# Tuning a nanobody against the tRNA-binding domain of methionine--tRNA ligase

The binder covers a largely hydrophobic surface, made of an exposed strand edge and the nearby N-terminal loop, on the tRNA-binding domain of Chlorobium limicola methionine--tRNA ligase. Every structure and binding outcome here is a computer prediction, not a measurement.

Target: DFLKVDLRVATVLGAEKVKKAGKLLKLQLKVGTEARQVLAGIAQFYSPEEMVGKQVVLVANLAERTIRGEISQGMILAVEGADGRLCVVEPVGDEINGQQIQ

Starting nanobody: QVQLVETGGGLVQAGGSLRLSCAASGNISSILQMGWYRQAPGKQRELVAAISSGGSINYADSVQGRFTISRDNAKNAVYLQMNSLTPEDTAVYFCNALGYEEDGIGIAKLYWGQGTQVTVSS

This is the structural model for those sequences.
Amino acid sequence: DFLKVDLRVATVLGAEKVKKAGKLLKLQLKVGTEARQVLAGIAQFYSPEEMVGKQVVLVANLAERTIRGEISQGMILAVEGADGRLCVVEPVGDEINGQQIQ
Amino acid sequence: QVQLVETGGGLVQAGGSLRLSCAASGNISSILQMGWYRQAPGKQRELVAAISSGGSINYADSVQGRFTISRDNAKNAVYLQMNSLTPEDTAVYFCNALGYEEDGIGIAKLYWGQGTQVTVSS
């Protein structure tokens, strides 16, 4: 069972589509002084170019997984819009990378 | 299709108690955390209490010792027992859930209820 949800502000440093998995983006995230790779099923709604530079909210304390041969080290938060489109949660602010969200 | 439905709000005298309930319905596969937020007029929405699927609990300082959060995993439900209420607890209380669906790779979704009014008279 999940003991405590650890939500952190992360910055997308790089993004690319995953070969032969057209719904997945592979995201390179900076979280404080750490780097994380996350695979997320957002490619239908976000281009790699749109994602670079965004701040996102990472669920930081999940077990690492292998998905389509790639390591994924967390999940990012999103909400579902009225038309079923996923909208990634984007914190706004300067110098908030790595901060815990309560 | 996921809906969070709050019940239990109302008017109560200072010193009194209320119990809020919230259940999630629809196609939610796994819930990582459920909780309660509140928003008083002219103020920002703030966390009141949250409980993870494994039972880990977090309370706002202002309610510690007075409010108790609990959950029923089988019903995807969360409860907030609010004791020793004061007028400062007057707010709309929102149920919140963080969860994911089996097909939602790498995505944790945030769900909100409609809110239920709690009014504490002096």
């Amino acid at each position: 069972d999940f003991l405590k949800v650890d939500l952190r502000v992360a910055t997308v440093l790089g993004a690319e589509k995953v070969k032969k998995a057209g719904k997945l983006l592979k995201l390179q995230l900076k979280v404080g002084t750490e780097a994380r790779q996350v695979l997320a099923g957002i490619a239908q709604f976000y281009s790699p170019e749109e994602m670079v530079g965004k701040q996102v909210v990472l669920v930081a304390n999940l077990a690492e997984r292998t998905i389509r041969g790639e390591i994924s080290q967390g999940m990012i938060l999103a909400v579902e819009g009225a038309d079923g489109r996923l909208c990634v949660v984007e914190p706004v602010g300067d110098e908030i990378n790595g901060q815990q969200i309560q | 299709q996921v809906q969070l439905v709050e019940t239990g709000g109302g008017l109560v005298q200072a010193g009194g108690s209320l119990r809020l309930s919230c259940a999630a319905s629809g196609n939610i596969s796994s819930i990582l955390q459920m909780g309660w937020y509140r928003q008083a007029p002219g103020k920002q929405r703030e966390l009141v209490a949250a409980i993870s699927s494994g039972g880990s609990i977090n309370y706002a300082d202002s309610v510690q010792g007075r409010f108790t959060i609990s959950r029923d995993n089988a019903k995807n439900a969360v409860y907030l027992q609010m004791n020793s209420l004061t007028p400062e607890d007057t707010a709309v209380y929102f149920c919140n859930a963080l969860g994911y669906e089996e097909d939602g790779i790498g995505i944790a979704k945030l769900y909100w209820g409609q809110g239920t009014q709690v009014t504490v008279s002096s």

Numbering is sequential along each chain, not by an antibody scheme. Initially, the binder's CDR3 runs along the target strand, with G106, A108 and L110 hydrogen bonding backbone to backbone with target I76 and A78. CDR1 and CDR2 meet the target's F2 to V5. Each mutant is built on and compared with the incumbent, the best design so far.

## Mutant 1

L32->I in CDR1 with G54->T in CDR2 is predicted to impair binding. Leucine grazes target F2 and V5, isoleucine only V5. Threonine rests against F2 but loses glycine's backbone hydrogen bond to it, possibly a poor trade.

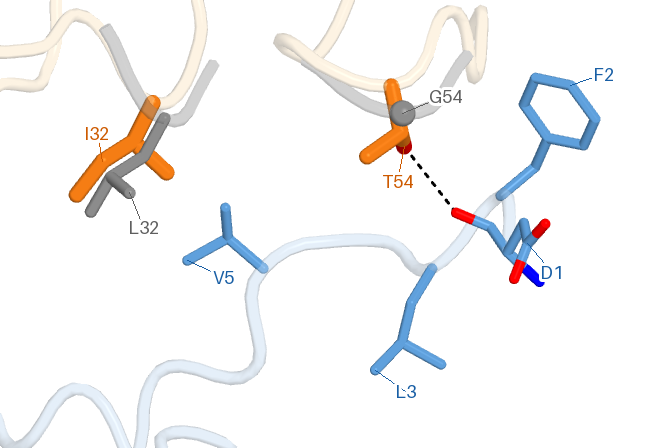
L32->I and G54->T by target D1, F2, L3 and V5, with old side chains gray, new ones orange and target residues blue. Here and below, any dashes link polar atoms that lie close in one sampled model; the text follows the consensus of the predictions, so the two can differ.

## Mutant 2

With L32->V alone, predicted affinity decreases. Valine cannot be placed reliably. Since leucine only brushes target F2 and V5, it may matter more for shaping CDR1 than for contact.

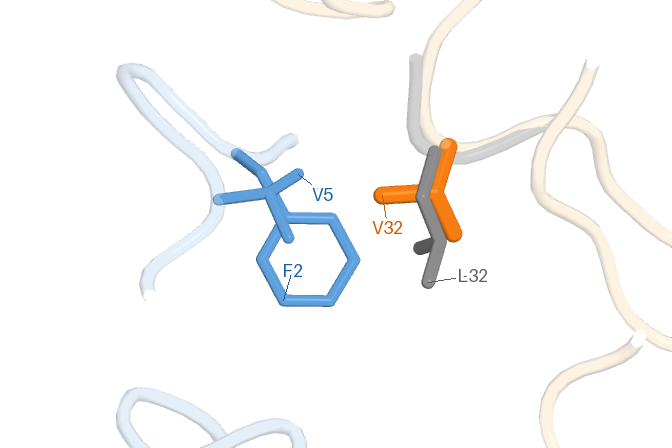
L32->V near target F2 and V5.

## Mutant 3

Combining S53->F in CDR2 with I107->K in CDR3 sharply lowers predicted affinity. Neither new residue has a dependable position. Serine only skims target F2, whereas isoleucine nestles among target I42, I76 and L86, a greasy site likely to disfavor a charge.

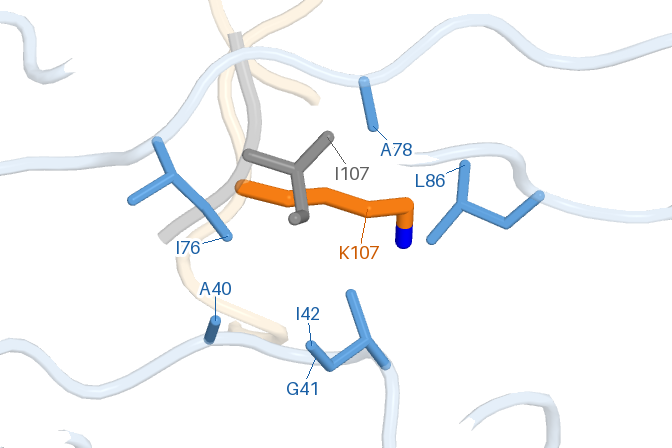
I107->K among target I42, I76 and L86.

## Mutant 4

L32->Y plus G54->L is expected to weaken binding. The modelled arrangement is uncertain at both sites. Larger side chains might disturb the close approach that lets G54 bond to target F2's backbone.

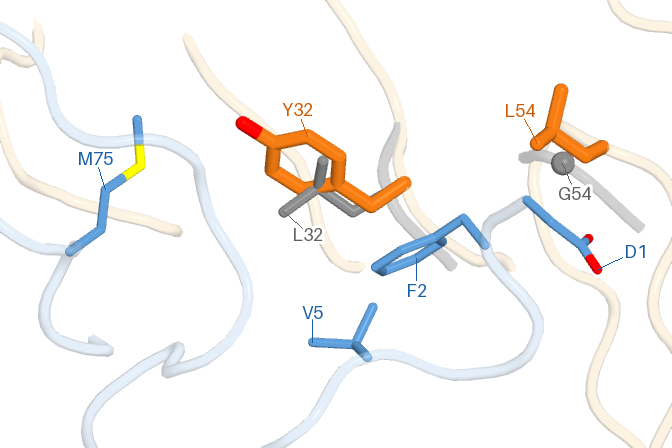
L32->Y and G54->L near target F2, V5 and M75.

## Mutant 5

S56->P in CDR2 and I107->V leave predicted affinity about the same, so the starting design remains the incumbent. Proline gives up serine's hydrogen bond to target L3 but lies against F2, L3 and K4. The shorter valine retains only target L86. The two effects may be small, or may cancel.

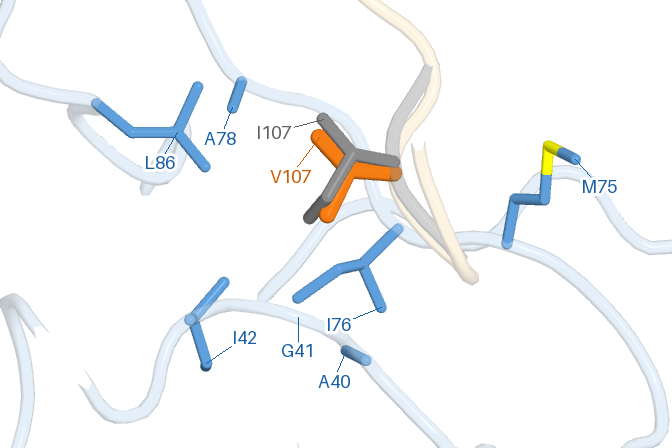
I107->V beside target I42, I76 and L86.

## Mutant 6

G106->R with A108->H is predicted to impair binding severely. The original small residues hold CDR3's backbone against target I76 and A78, with alanine also touching M75. Neither replacement settles into a clear position, suggesting that bulk disrupts this pairing.

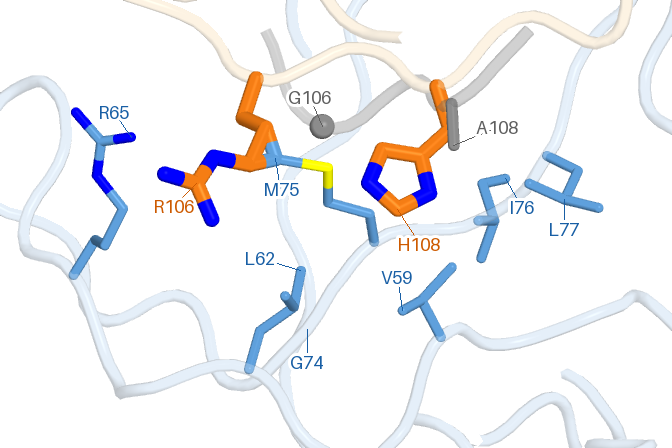
G106->R and A108->H near target R65, M75, I76 and L77.

## Mutant 7

When G54->N accompanies A108->H, predicted affinity falls steeply. Both sites originally bond to the target's backbone, and both become poorly defined. Histidine is a suspect, being shared with the previous mutant, but is never tested alone.

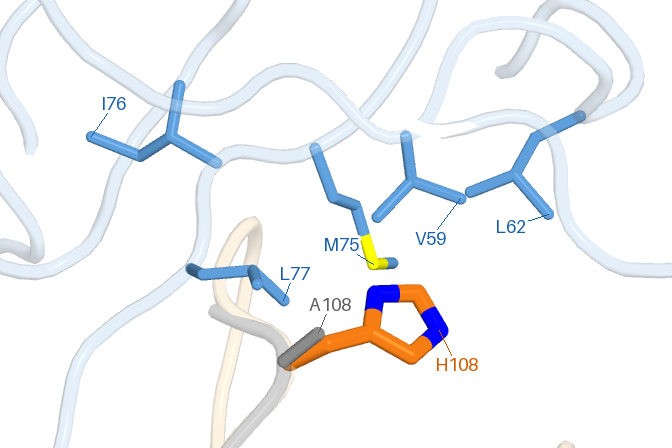
A108->H near target V59, M75 and L77.

## Mutant 8

S52->W in CDR2 and I105->V in CDR3 bring a large drop in predicted affinity. Neither is positioned with confidence. Tryptophan removes the hydroxyl that bonds to the backbone of target F2 and L3, while valine shortens a side chain that reaches target L24 and I67. Either could be costly.

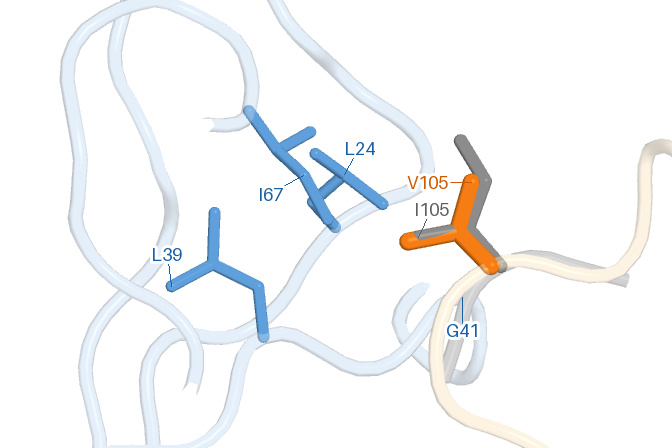
I105->V near target L24, G41 and I67.

## Mutant 9

G104->F in CDR3 is predicted to improve binding, and this mutant becomes the incumbent. Glycine has no stable contact, whereas phenylalanine covers target L86, plausibly burying more hydrophobic surface. The binder's framework also engages target Q102, through a hydrogen bond from Y37 to its backbone and contact with L47.

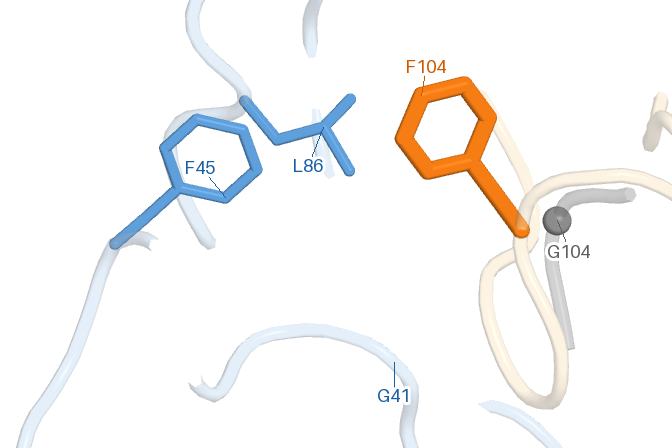
G104->F near target G41, F45 and L86.

## Mutant 10

With S56->A and F104->M, predicted affinity increases, and both are carried forward. Serine by now touches only target K4, while alanine meets both L3 and K4. Methionine preserves the contact with target L86, so an aromatic ring seems unnecessary there. The credit cannot be divided between them.

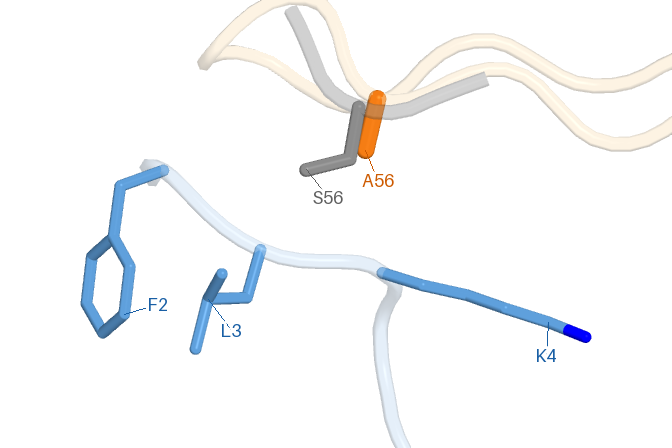
S56->A beside target F2, L3 and K4.

## Mutant 11

K109->F together with L110->V in CDR3 is predicted to strengthen binding, giving a new incumbent. Lysine's salt bridge to target E80 gives way to a ring against target V79 and L86, which may suit this nonpolar patch better. Valine lets go of V79 but keeps target L77 and the backbone bond to A78. Elsewhere, binder M104 leaves L86, and binder L98 shifts from target L77 to L7.

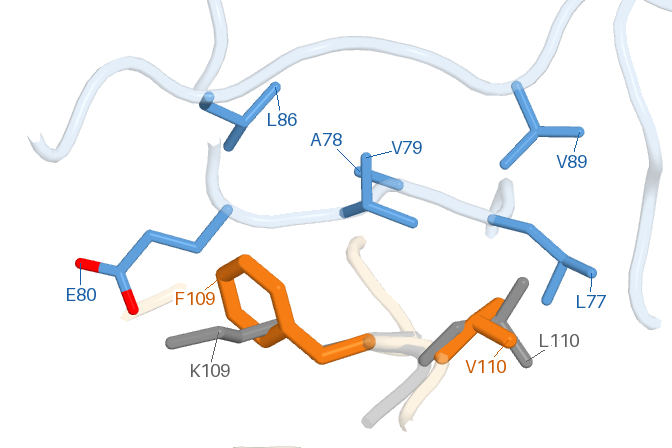
K109->F and L110->V along target L77, A78, V79, E80 and L86.

## Mutant 12

Q33->N in CDR1 with A108->E greatly reduces predicted affinity. Asparagine keeps glutamine's contact with target V5. Glutamate retains alanine's backbone bonds and reaches beyond target M75 to V59 and L77. The extra contact may come at the price of burying a charge among hydrophobic residues.

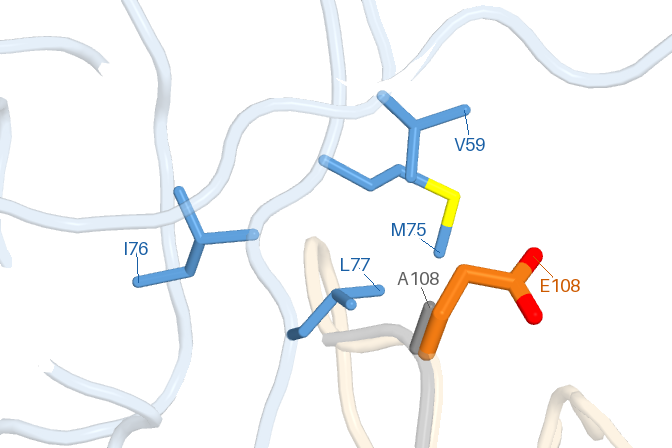
A108->E among target V59, M75 and L77.

## Mutant 13

I57->A in CDR2 plus G106->D is predicted to weaken binding drastically. Alanine loses a faint contact with target K4, and binder A56 also parts from K4. Aspartate keeps the backbone bond to target I76 while adding a salt bridge to R65, a hydrogen bond to S72 and contact with M75. These apparent gains leave the outcome unexplained, though position 106 may need glycine's flexibility.

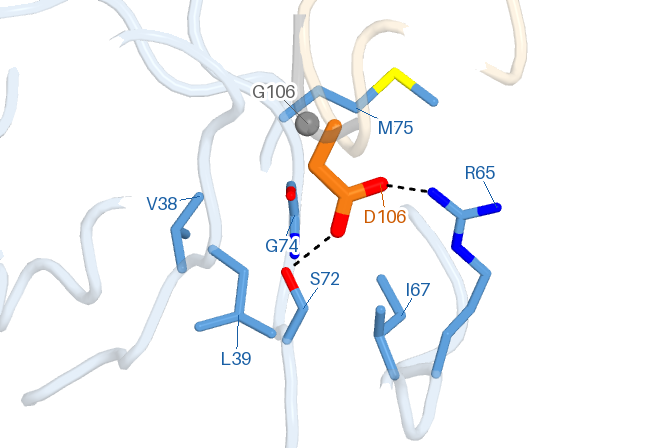
G106->D near target R65, S72 and M75.

## Mutant 14

Predicted affinity decreases sharply with L98->F and Y100->F in CDR3. F98 adds target L77 to the existing L7 contact, and F100 meets target M75 as tyrosine does. Binder L47 and A56 lose target Q102 and K4 respectively, hinting at a shifted fit, but the local contacts offer no clear cause.

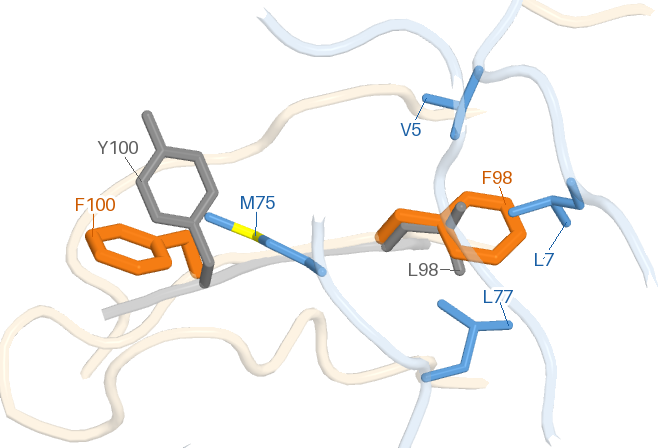
L98->F and Y100->F near target V5, L7, M75 and L77.

## Mutant 15

E102->P in CDR3 makes essentially no difference to predicted binding and is not kept. Neither residue holds a lasting contact with the target, which probably explains the tolerance.

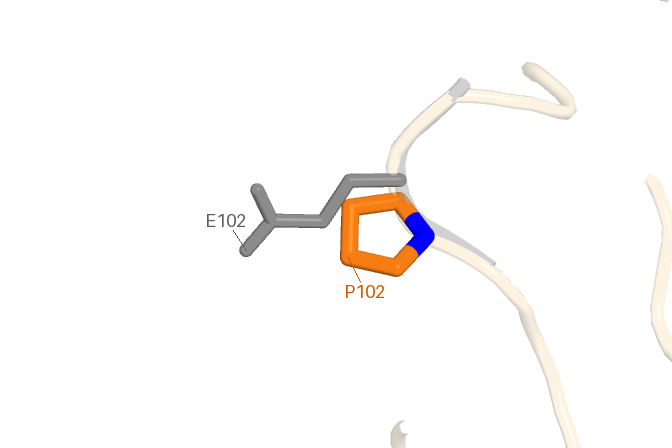
E102->P, with no target residue close enough to draw.

## Mutant 16

I105->L with F109->I is predicted to impair binding. Leucine reproduces the contacts with target L24, I67 and G41. At 109, isoleucine only brushes target A78, E80 and L86, so losing the ring's fit against V79 and L86 is the likelier cause.

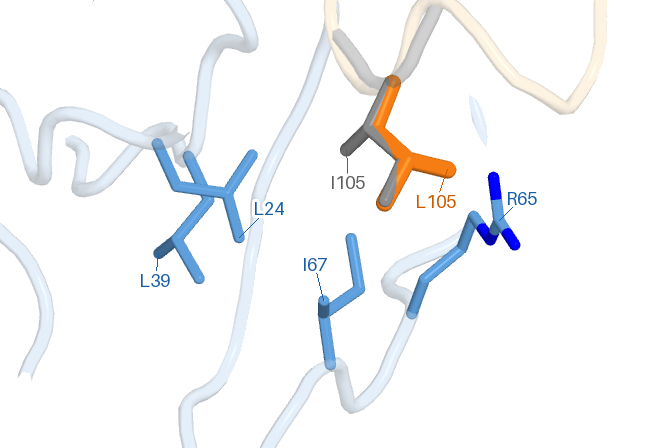
I105->L near target L24, L39 and I67.

## Mutant 17

L32->Y and F109->S cause a large decrease in predicted affinity. Tyrosine leans on target F2 in place of leucine's light contact with V5 and M75, and binder S53 and G54 gain hydrogen bonds to F2. Serine, however, merely grazes target A78, presumably leaving V79 and L86 exposed. Contacts with target L3, L7 and Q102 are also lost.

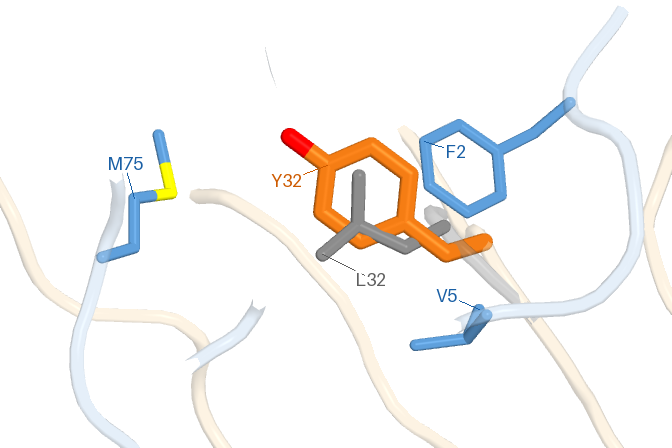
L32->Y near target F2, V5 and M75.

## Mutant 18

Pairing N58->E in CDR2 with I107->M lowers predicted affinity. Glutamate adds a salt bridge to target K4, which asparagine already touches. Methionine keeps target I42 and L86 but swaps I76 for G41, and binder A56 and L98 lose target L3 and L7. Poorer hydrophobic fit may outweigh the new charge pair.

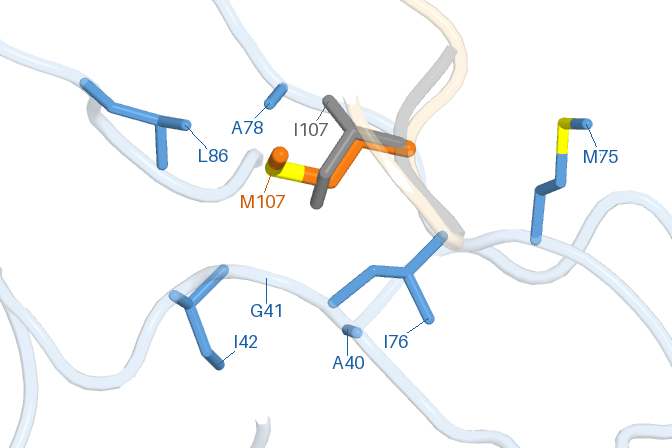
I107->M among target G41, I42, I76 and L86.

## What the predictions favor

The best design is mutant 11, carrying S56->A, G104->M, K109->F and L110->V relative to the start. Its predicted binding is far better, and its interface is modelled with confidence.

Final nanobody: QVQLVETGGGLVQAGGSLRLSCAASGNISSILQMGWYRQAPGKQRELVAAISSGGAINYADSVQGRFTISRDNAKNAVYLQMNSLTPEDTAVYFCNALGYEEDMIGIAFVYWGQGTQVTVSS

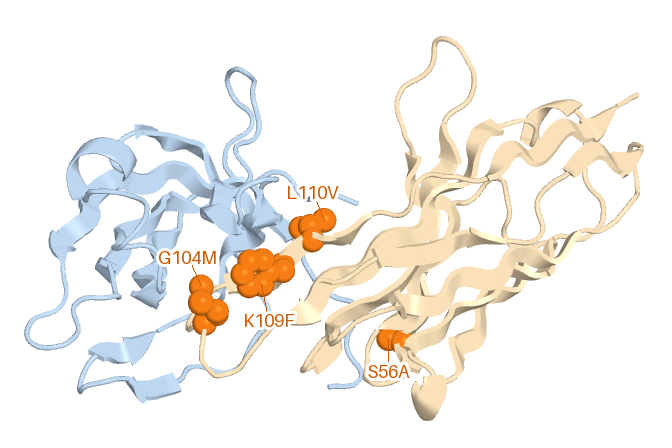
The final complex, with the target pale blue, the binder pale orange and side chains that differ from the start as orange spheres.

The predictions favor a CDR3 whose backbone pairs with target G41, I76 and A78, with small residues at binder positions 106 and 108 and hydrophobic ones around them. I105 covers target L24 and I67, I107 sits among I42, I76 and L86, F109 spans V79 and L86, and V110 meets L77. A hydrophobic residue at 104 is also favored, though it has no steady contact in the final model.

Around this core, binder Y100 meets target M75, while L98, Q33, A56 and N58 cover the target's N-terminal stretch and Y37 and L47 hold its Q102. Binder L32 and G54 look best left alone.

The models argue against bulk or charge at 106 and 108, lysine at 107 and shrinking F109, although all of that evidence comes from paired mutations. Extra salt bridges are no guarantee either: the mutants that add one lose predicted affinity, while the one that trades a bridge for hydrophobic contact gains.